The target was a DUF3775 domain-containing protein from Rhodobacterales, possibly a single domain of it: MLDISLAKIVRVIALAREYGSDGVSTRRYISELNEDEQSSLVALMWVGRGSYAPDDIEEARRLAVAEHTAPTETYLGGEPQLADMLEDGLDAMEINVADAEDHLRERP

The starting binder was a 114-residue nanobody (VHH): QVQLVESGGGLVQAGGSLRLSCAASGSIFGHGDMGWYRQAPGKQRELVAAIGYLGKTRYADSVKGRFTLSRDNAKNTVYLQMNSLKPEDTAVYYCNVSLYNSYWGQGTQVTVSS

This is the structural model for those sequences.
């Protein structure tokens, strides 16, 4: 599974949308995440762009560590659609960001 | 190492069709995104179409409905079917494969005459 909180994923998405994927604030935030969090972001983006199925997220994360040839913030910053891909990854993993704010739905 | 072999470019009249192929050699592609970019003289290289390992496609607005990208994972090959070609599609088309690292072909010329 992913080793990064939903809140941190949402923060990266928000920064990428406001300042761009390669913006100073976006890159700094990503660079301050630990290695497990960074590899989780890469794996989530790969799921969102269709490189890996959601069920294969652990394999994707292991590959992100093994093929780590550049700082994560540099790699992710080079993707102009980073925010969209991370959101698509969350959707594919069935993680619902919007429901965290709309919690008064009843029943069946 | 990674090698990308492009084929299928050429000269065609407006309204015609071409099919580009790009075969990738090397084992590092397993799950890489594959696609085509193009560059006309004096312009920046731009995305034409990309397809993920699982078949998720993305197209530039200027080619939607006219171009179709497909992928054969067993052969590590992508195909770009280009229909209803226009003179503004004239460019060098570059194959691209990308996961953590990115690789490019040498380019193939597509020329659409009016």
């Amino acid at each position: 599974m992913l080793d990064i909180s939903l809140a941190k994923i949402v923060r990266v998405i928000a920064l990428a949308r406001e300042y761009g994927s390669d913006g100073v604030s976006t890159r700094r935030y990503i660079s301050e995440l630990n290695e497990d969090e960074q590899s989780s972001l890469v794996a989530l983006m790969w799921v969102g762009r269709g490189s890996y199925a959601p069920d294969d997220i652990e394999e994707a994360r292991r590959l992100a560590v093994a093929e780590h040839t550049a700082p994560t913030e540099t790699y992710l910053g080079g993707e102009p659609q980073l925010a969209d891909m991370l959101e698509d990854g969350l959707d594919a993993m069935e993680i619902n960001v919007a429901d965290a704010e709309d919690h008064l739905r009843e029943r069946p | 190492q990674v090698q990308l072999v492009e084929s299928g470019g050429g000269l065609v009249q407006a309204g015609g069709s071409l099919r580009l192929s790009c075969a990738a050699s090397g084992s590092i592609f397993g799950h890489g995104d594959m696609g085509w970019y193009r560059q006309a003289p004096g312009k920046q290289r731009e995305l034409v179409a990309a397809i993920g390992y699982l078949g998720k496609t993305r197209y530039a607005d200027s080619v939607k409905g006219r171009f179709t990208l497909s992928r054969d994972n067993a052969k590590n090959t992508v195909y770009l079917q280009m229909n209803s070609l226009k003179p503004e599609d004239t460019a060098v088309y570059y194959c691209n494969v990308s996961l953590y690292n990115s690789y490019w072909g040498q380019g193939t010329q597509v020329t659409v005459s009016s």

The site comprised a target loop, Gly50 to Ala53, and an adjoining, largely helical surface that included Trp46, Arg49, Leu63, Glu67, Tyr75 and Asp88. The binder's CDR1 and CDR2 met the loop, while CDR3 lay against the patch around target Trp46. Numbering is sequential along each chain and follows no antibody scheme.

None of these binders was made or tested; both the structures and the binding effects were predicted. Each step mutated the running best, which at first was the starting binder.

## Step 1: Leu54 to Arg

The Leu54 to Arg variant was predicted to bind less tightly than the running best and was dropped. In CDR2, Leu54 had packed on target Gly50 and Ala53 and shared a backbone hydrogen bond with Gly50. Arginine could not be placed reliably, but its long, charged side chain may suit these small residues poorly.

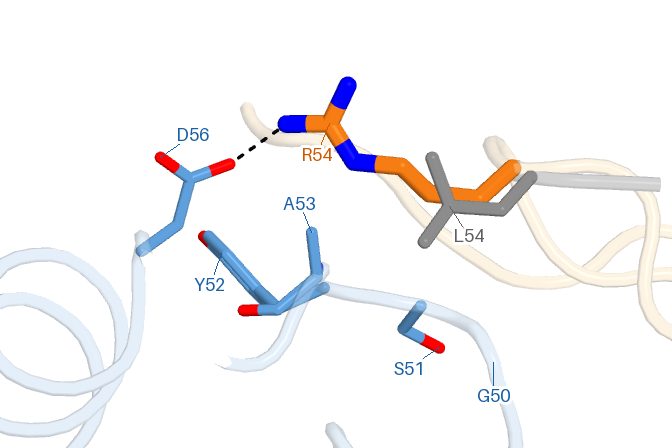
Leu54 to Arg near target Gly50 and Ala53, with the old side chain gray, the new one orange and target residues blue. Dashes in these pictures mark polar contacts in a single prediction; the text follows the consensus of the predictions, so the two can differ.

## Step 2: His31 to Leu

The His31 to Leu substitution reduced predicted affinity and was not kept. This CDR1 histidine had rested against target Ser51 and Tyr52, with its backbone hydrogen-bonded to Ser51. Leucine's position was uncertain; a flat, polar ring may fit that surface better than a branched hydrocarbon.

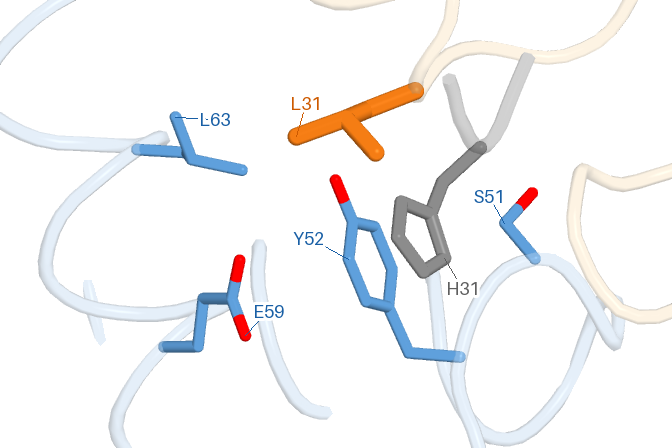
His31 to Leu beside target Ser51 and Tyr52.

## Step 3: Lys56 to Arg, Asn101 to Met

For Lys56 to Arg with Asn101 to Met, the computed verdict was unfavorable, and both were discarded. Lys56 in CDR2 had formed a salt bridge with target Asp88 and a hydrogen bond to the backbone of target Gly48. Asn101 in CDR3 had hydrogen-bonded to target Thr69. Arginine retains the charge while methionine gives up the amide, but without a dependable structure neither could be singled out.

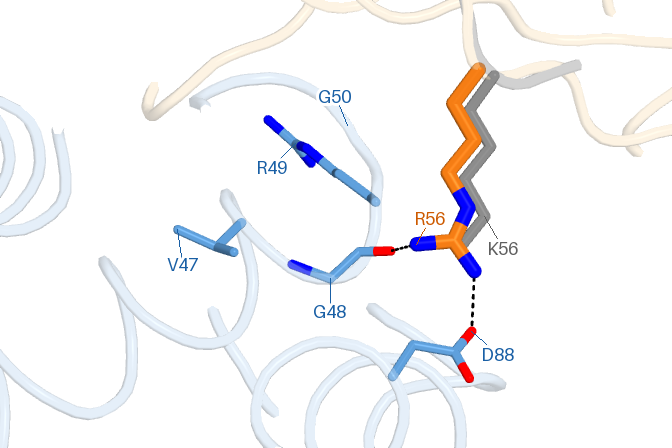
Lys56 to Arg with target Gly48 and Asp88.

## Step 4: Tyr53 to Leu, Arg58 to Asp

Carrying Tyr53 to Leu and Arg58 to Asp, the binder was expected to bind less readily, so the running best stood. In CDR2, Tyr53 had packed on target Ser51, and Arg58 had only grazed target Glu79, Gln81 and Met85. Losing the ring or bringing an acid near that glutamate could each have hurt, though the new arrangement was unresolved.

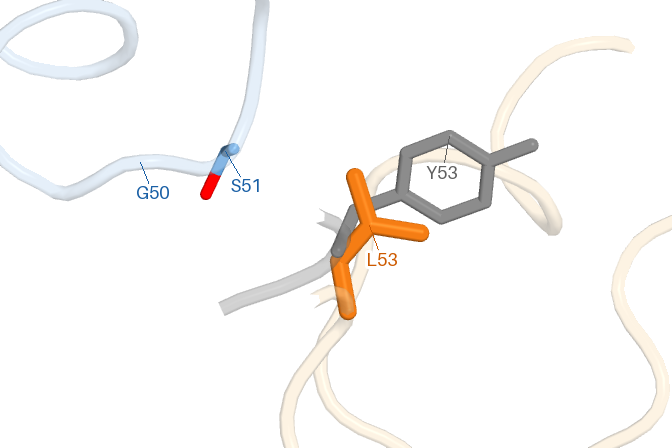
Tyr53 to Leu next to target Gly50 and Ser51.

## Step 5: Thr57 to Ile, Asn101 to Asp

Thr57 to Ile and Asn101 to Asp, applied together, yielded a looser predicted binder, which was set aside. Thr57 in CDR2 had no consistent target contact, whereas Asn101 had bonded to target Thr69. No reliable pose emerged. Repulsion between the new aspartate and nearby target Glu67 was one possibility, but this mutation was not tried alone.

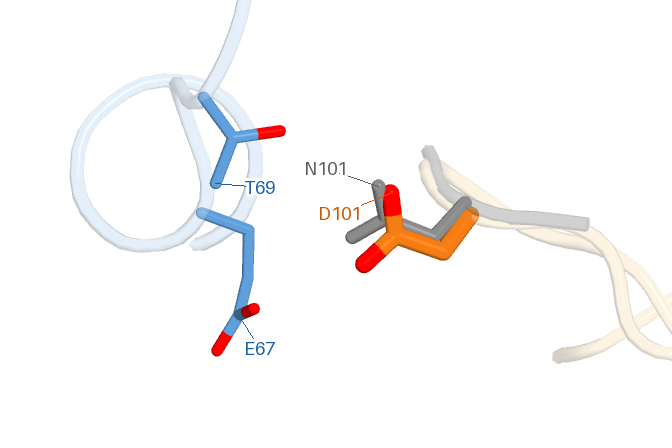
Asn101 to Asp near target Glu67 and Thr69.

## Step 6: Tyr53 to Pro, Tyr100 to Trp

Against the running best, the predicted outcome for Tyr53 to Pro with Tyr100 to Trp was a loss, and neither was retained. Tyr53 had shared a backbone hydrogen bond with target Gly50. Tyr100 in CDR3 had nestled among target Val42, Trp46, Glu67, His68 and Tyr75, hydrogen-bonding to the backbone of target Ala70. The new contacts were uncertain, but proline could distort CDR2 and tryptophan could crowd the pocket.

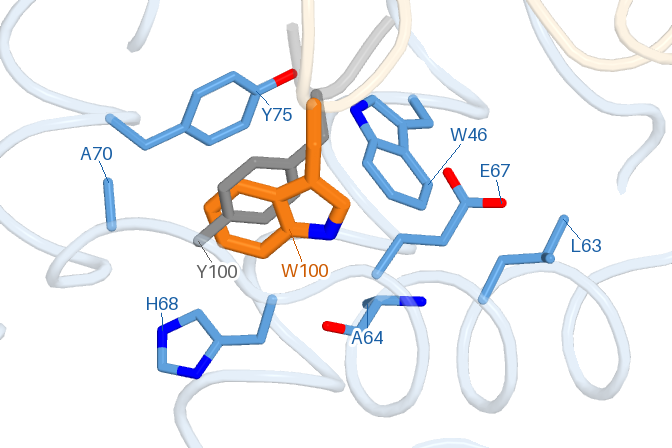
Tyr100 to Trp among target Trp46, Glu67, His68 and Tyr75.

## Step 7: His31 to Met, Tyr100 to Phe

The variant with His31 to Met and Tyr100 to Phe was modelled as binding far less tightly and was rejected. Methionine removed the ring that had met target Tyr52, and phenylalanine removed the hydroxyl that presumably bonded to target Ala70. Either might have mattered, and the model gave no trustworthy geometry for them.

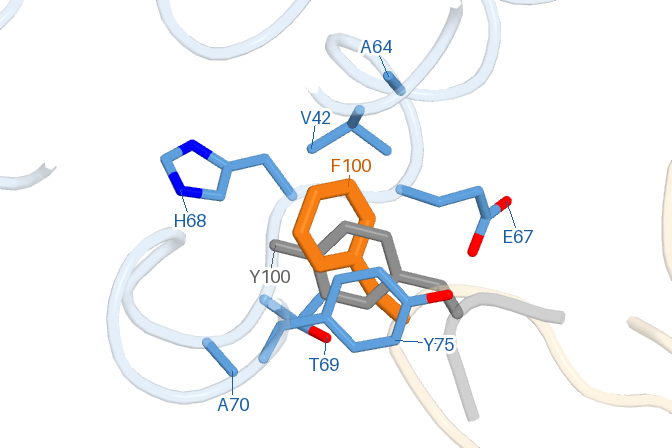
Tyr100 to Phe with target Val42, Ala70 and Tyr75.

## Step 8: Tyr53 to Arg, Tyr100 to Thr

The Tyr53 to Arg and Tyr100 to Thr substitutions together lowered predicted affinity and went no further. One ring had lain on target Ser51, the other against target Trp46 and Tyr75. Neither replacement could be located with confidence. Threonine has a hydroxyl but is probably too short to stand in for tyrosine, although its share of the loss was unknown.

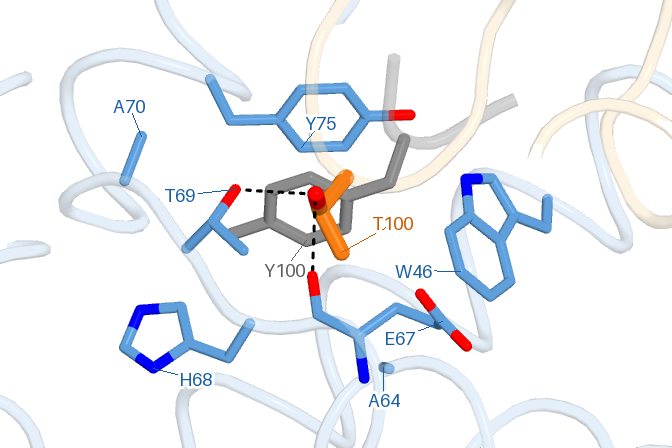
Tyr100 to Thr near target Trp46, Ala70 and Tyr75.

## Step 9: Tyr100 to Asn

For Tyr100 to Asn alone, the predicted verdict was unfavorable, and tyrosine stayed. Asparagine can form hydrogen bonds, but it likely lacked both the reach to target Ala70 and the broad surface to cover target Trp46 and Tyr75. Its own contacts could not be established.

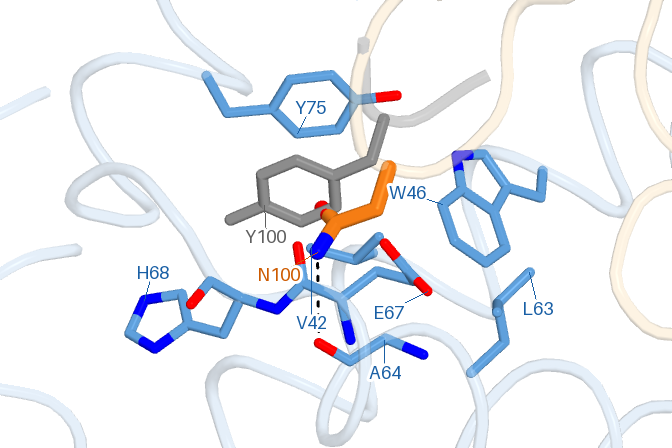
Tyr100 to Asn among target Val42, Trp46 and Tyr75.

## Step 10: His31 to Met, Leu54 to Arg

With His31 to Met and Leu54 to Arg, the binder was predicted to bind far less readily, and the pair was dropped. Both original residues had held the target's Gly50 to Ala53 loop, and the variant had no well-defined pose. The loss exceeded that for Leu54 to Arg alone, suggesting that methionine added a cost of its own.

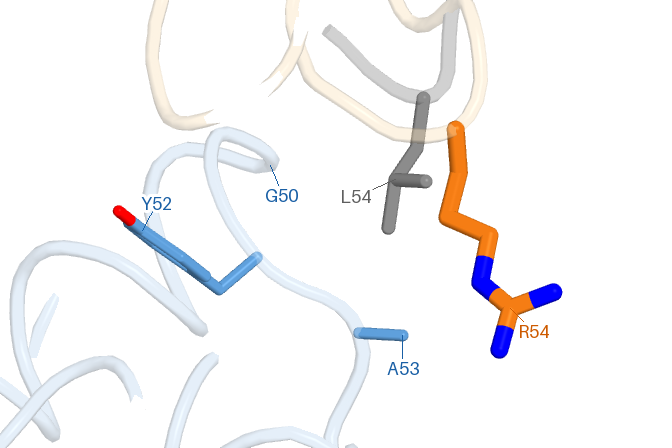
Leu54 to Arg beside target Gly50, Tyr52 and Ala53.

## Step 11: Tyr100 to Leu

Tyr100 to Leu, applied to the running best, yielded a looser binder in the prediction and was not adopted. Leucine is hydrophobic but offers neither a ring for target Trp46 and Tyr75 nor a hydroxyl for target Ala70. Its placement was unclear, but hydrophobicity alone seemed insufficient here.

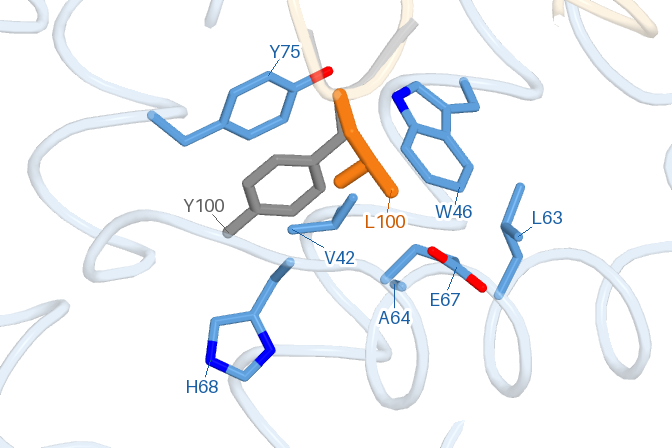
Tyr100 to Leu with target Trp46, Leu63 and Tyr75.

## Step 12: Gly52 to Ala, Thr57 to Ile

The computed binding outcome for Gly52 to Ala with Thr57 to Ile was a large gain, and this variant became the running best. In CDR2, Gly52 had only brushed target Arg49 and Gly50, whereas alanine packed on Gly50. Binder position 57 made no steady contact before or after. Binder Arg58 now packed on target Arg49, despite their like charges.

The added methyl may have filled a small gap, and either mutation may have steadied CDR2. Ile57 had also appeared in the loss at step 5, but neither mutation was tried alone, so the credit belonged to the pair.

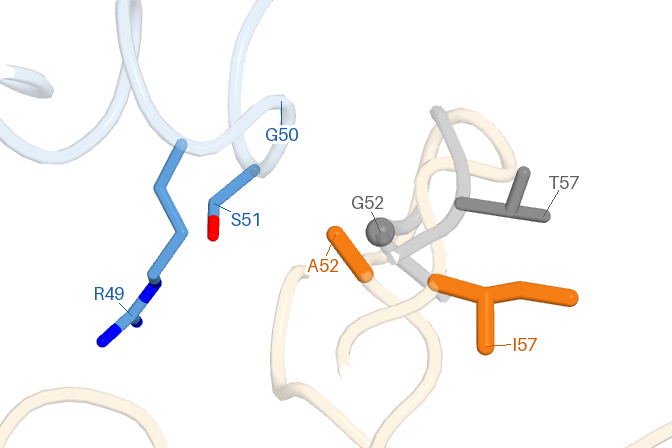
Gly52 to Ala and Thr57 to Ile with target Arg49, Gly50 and Ser51.

## Step 13: Gly32 to Ser

The Gly32 to Ser variant was predicted to bind more tightly than the running best and replaced it, keeping Ala52 and Ile57. Neither residue at this CDR1 position touched the target consistently, but other contacts shifted. Binder His31 traded packing on target Ser51 for a hydrogen bond to that residue's backbone. Binder Leu99 regained the contact with target Tyr52 seen at the start, and binder Tyr100 reached target Ala64. Serine is less flexible than glycine and may have helped by shaping the loop.

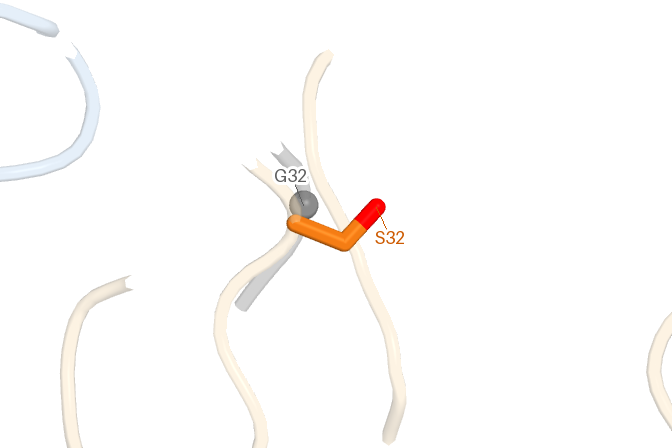
Gly32 to Ser, with no target residue close enough to be drawn.

## Step 14: Arg58 to Leu

The Arg58 to Leu substitution sharply reduced predicted affinity, so arginine remained. It had packed on target Arg49 and Met85, while leucine only skimmed target Gln81. That packing apparently counted for more than any relief from separating two positive charges.

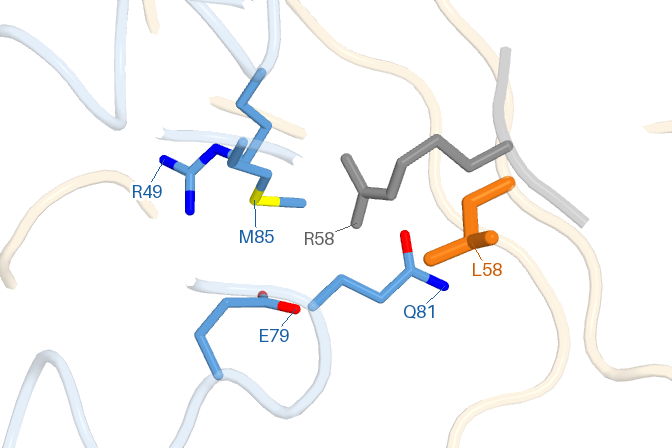
Arg58 to Leu near target Arg49, Gln81 and Met85.

## Step 15: Arg58 to Trp

For Arg58 to Trp, the modelled verdict was unfavorable, and the running best held. Tryptophan preserved the packing on target Arg49 and Met85, perhaps explaining why it cost less than leucine. However, binder Tyr100 lost contact with target Ala64, hinting that the bulky ring shifted the binder's fit.

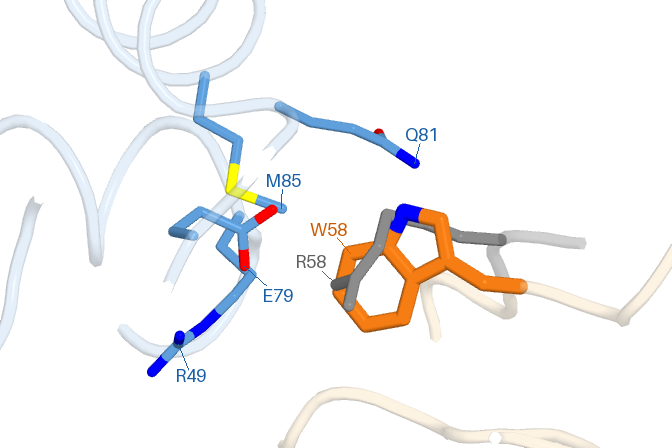
Arg58 to Trp beside target Arg49 and Met85.

## Step 16: Lys56 to Arg, Tyr100 to His

Bearing Lys56 to Arg and Tyr100 to His, the binder was expected to bind far less readily and was discarded. Arginine kept lysine's links to target Gly48 and Asp88. Histidine still met target Trp46, Glu67 and Tyr75 but lost Val42, Ala64 and His68, and its hydrogen bond moved from the backbone of target Ala70 to that of Glu67. This suggested an underfilled pocket, although a cost from arginine could not be excluded.

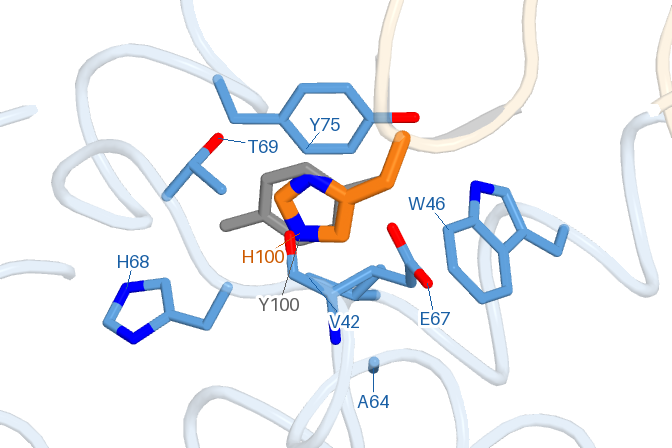
Tyr100 to His among target Val42, Trp46, Glu67 and Tyr75.

## Step 17: Arg58 to Pro, Asn101 to Lys

Arg58 to Pro and Asn101 to Lys, applied together, yielded a far looser predicted binder, and neither was kept. Proline gave up the packing on target Arg49 and Met85. Lysine replaced asparagine's hydrogen bonds to target Glu67 and Thr69 with a salt bridge to Glu67, on which binder Phe29 now also packed. These additions apparently did not make up for the lost contacts or for any backbone strain from proline.

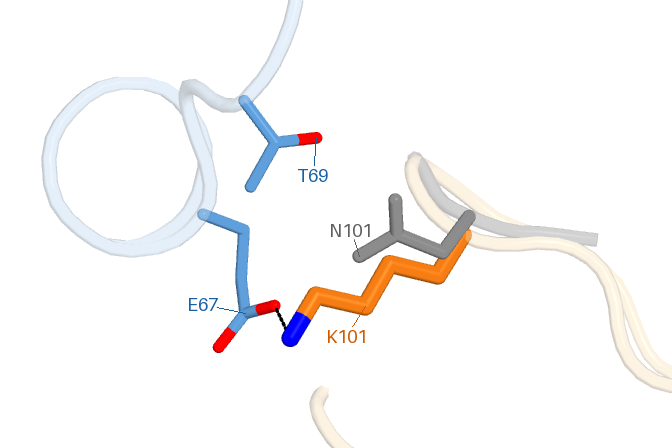
Asn101 to Lys with target Glu67 and Thr69.

## Step 18: Leu54 to Asp

Relative to the running best, the predicted outcome for Leu54 to Asp was a large loss, and leucine stayed. By then it packed on target Gly50, Tyr52 and Ala53. Aspartate could not be positioned reliably, but as with arginine, a charged group probably made a poor substitute for nonpolar packing.

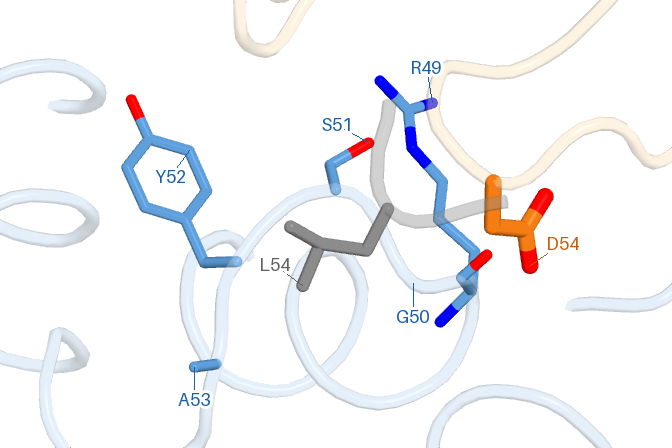
Leu54 to Asp alongside target Gly50, Tyr52 and Ala53.

## Step 19: Ala52 to Lys, Ser98 to Arg

The variant with Ala52 to Lys and Ser98 to Arg was computed to bind far less tightly and was dropped. Ala52 had sat against target Gly50, and Ser98 in CDR3 had lightly touched target Arg49. Two long, positive side chains might have crowded the loop or repelled that arginine, but there was no reliable structure to tell which.

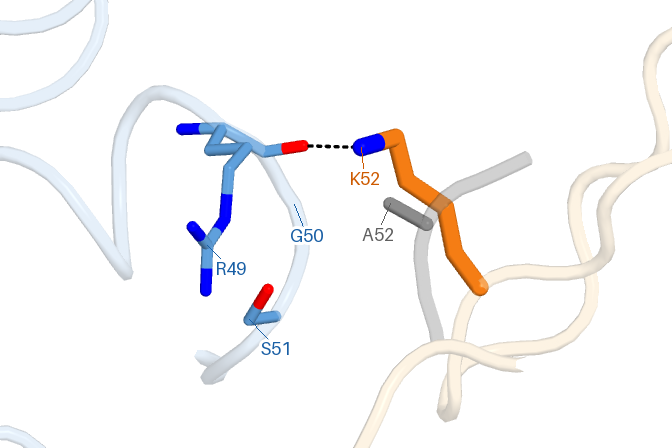
Ala52 to Lys near target Arg49, Gly50 and Ser51.

## What the predictions favored

The overall best carried Gly32 to Ser, Gly52 to Ala and Thr57 to Ile: QVQLVESGGGLVQAGGSLRLSCAASGSIFGHSDMGWYRQAPGKQRELVAAIAYLGKIRYADSVKGRFTLSRDNAKNTVYLQMNSLKPEDTAVYYCNVSLYNSYWGQGTQVTVSS

It was predicted to bind far better than the starting binder, with moderate confidence in the modelled interface.

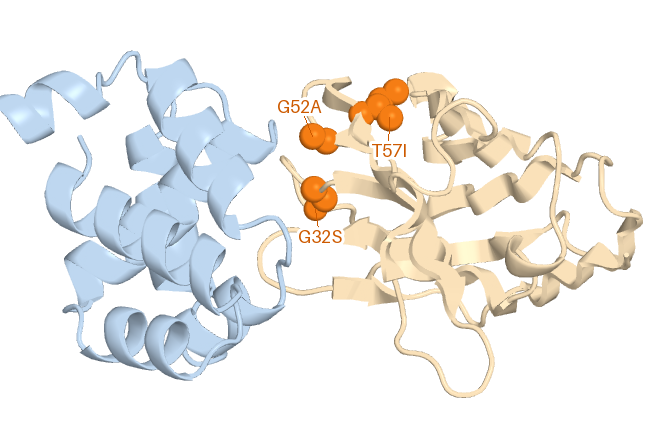
The final complex, with the target pale blue, the binder pale orange and the side chains that differ from the start as orange spheres.

In CDR3, the predictions favored tyrosine at binder position 100, with its ring against target Trp46 and Tyr75 and a hydrogen bond to target Ala70. Every variant that replaced it fared worse, though only asparagine and leucine were tried alone. Beside it, binder Leu99, never varied, supplied hydrophobic packing, and binder Asn101 offered a neutral amide to target Glu67 and Thr69.

Around the target loop, the favored binder had a polar ring at His31, a small side chain at Ala52, an aromatic at Tyr53 and a nonpolar group at Leu54. Binder Lys56 paired with target Asp88, the unvaried binder Asp33 paired with target Arg49, and the long binder Arg58 packed on target Arg49 and Met85.

The predictions argued against charge at binder position 54, leucine or methionine at 31, and replacing Arg58 merely because it lay near a like charge. They favored keeping the established contact residues and making modest additions next to them, as with Ser32 and the Ala52 and Ile57 pair.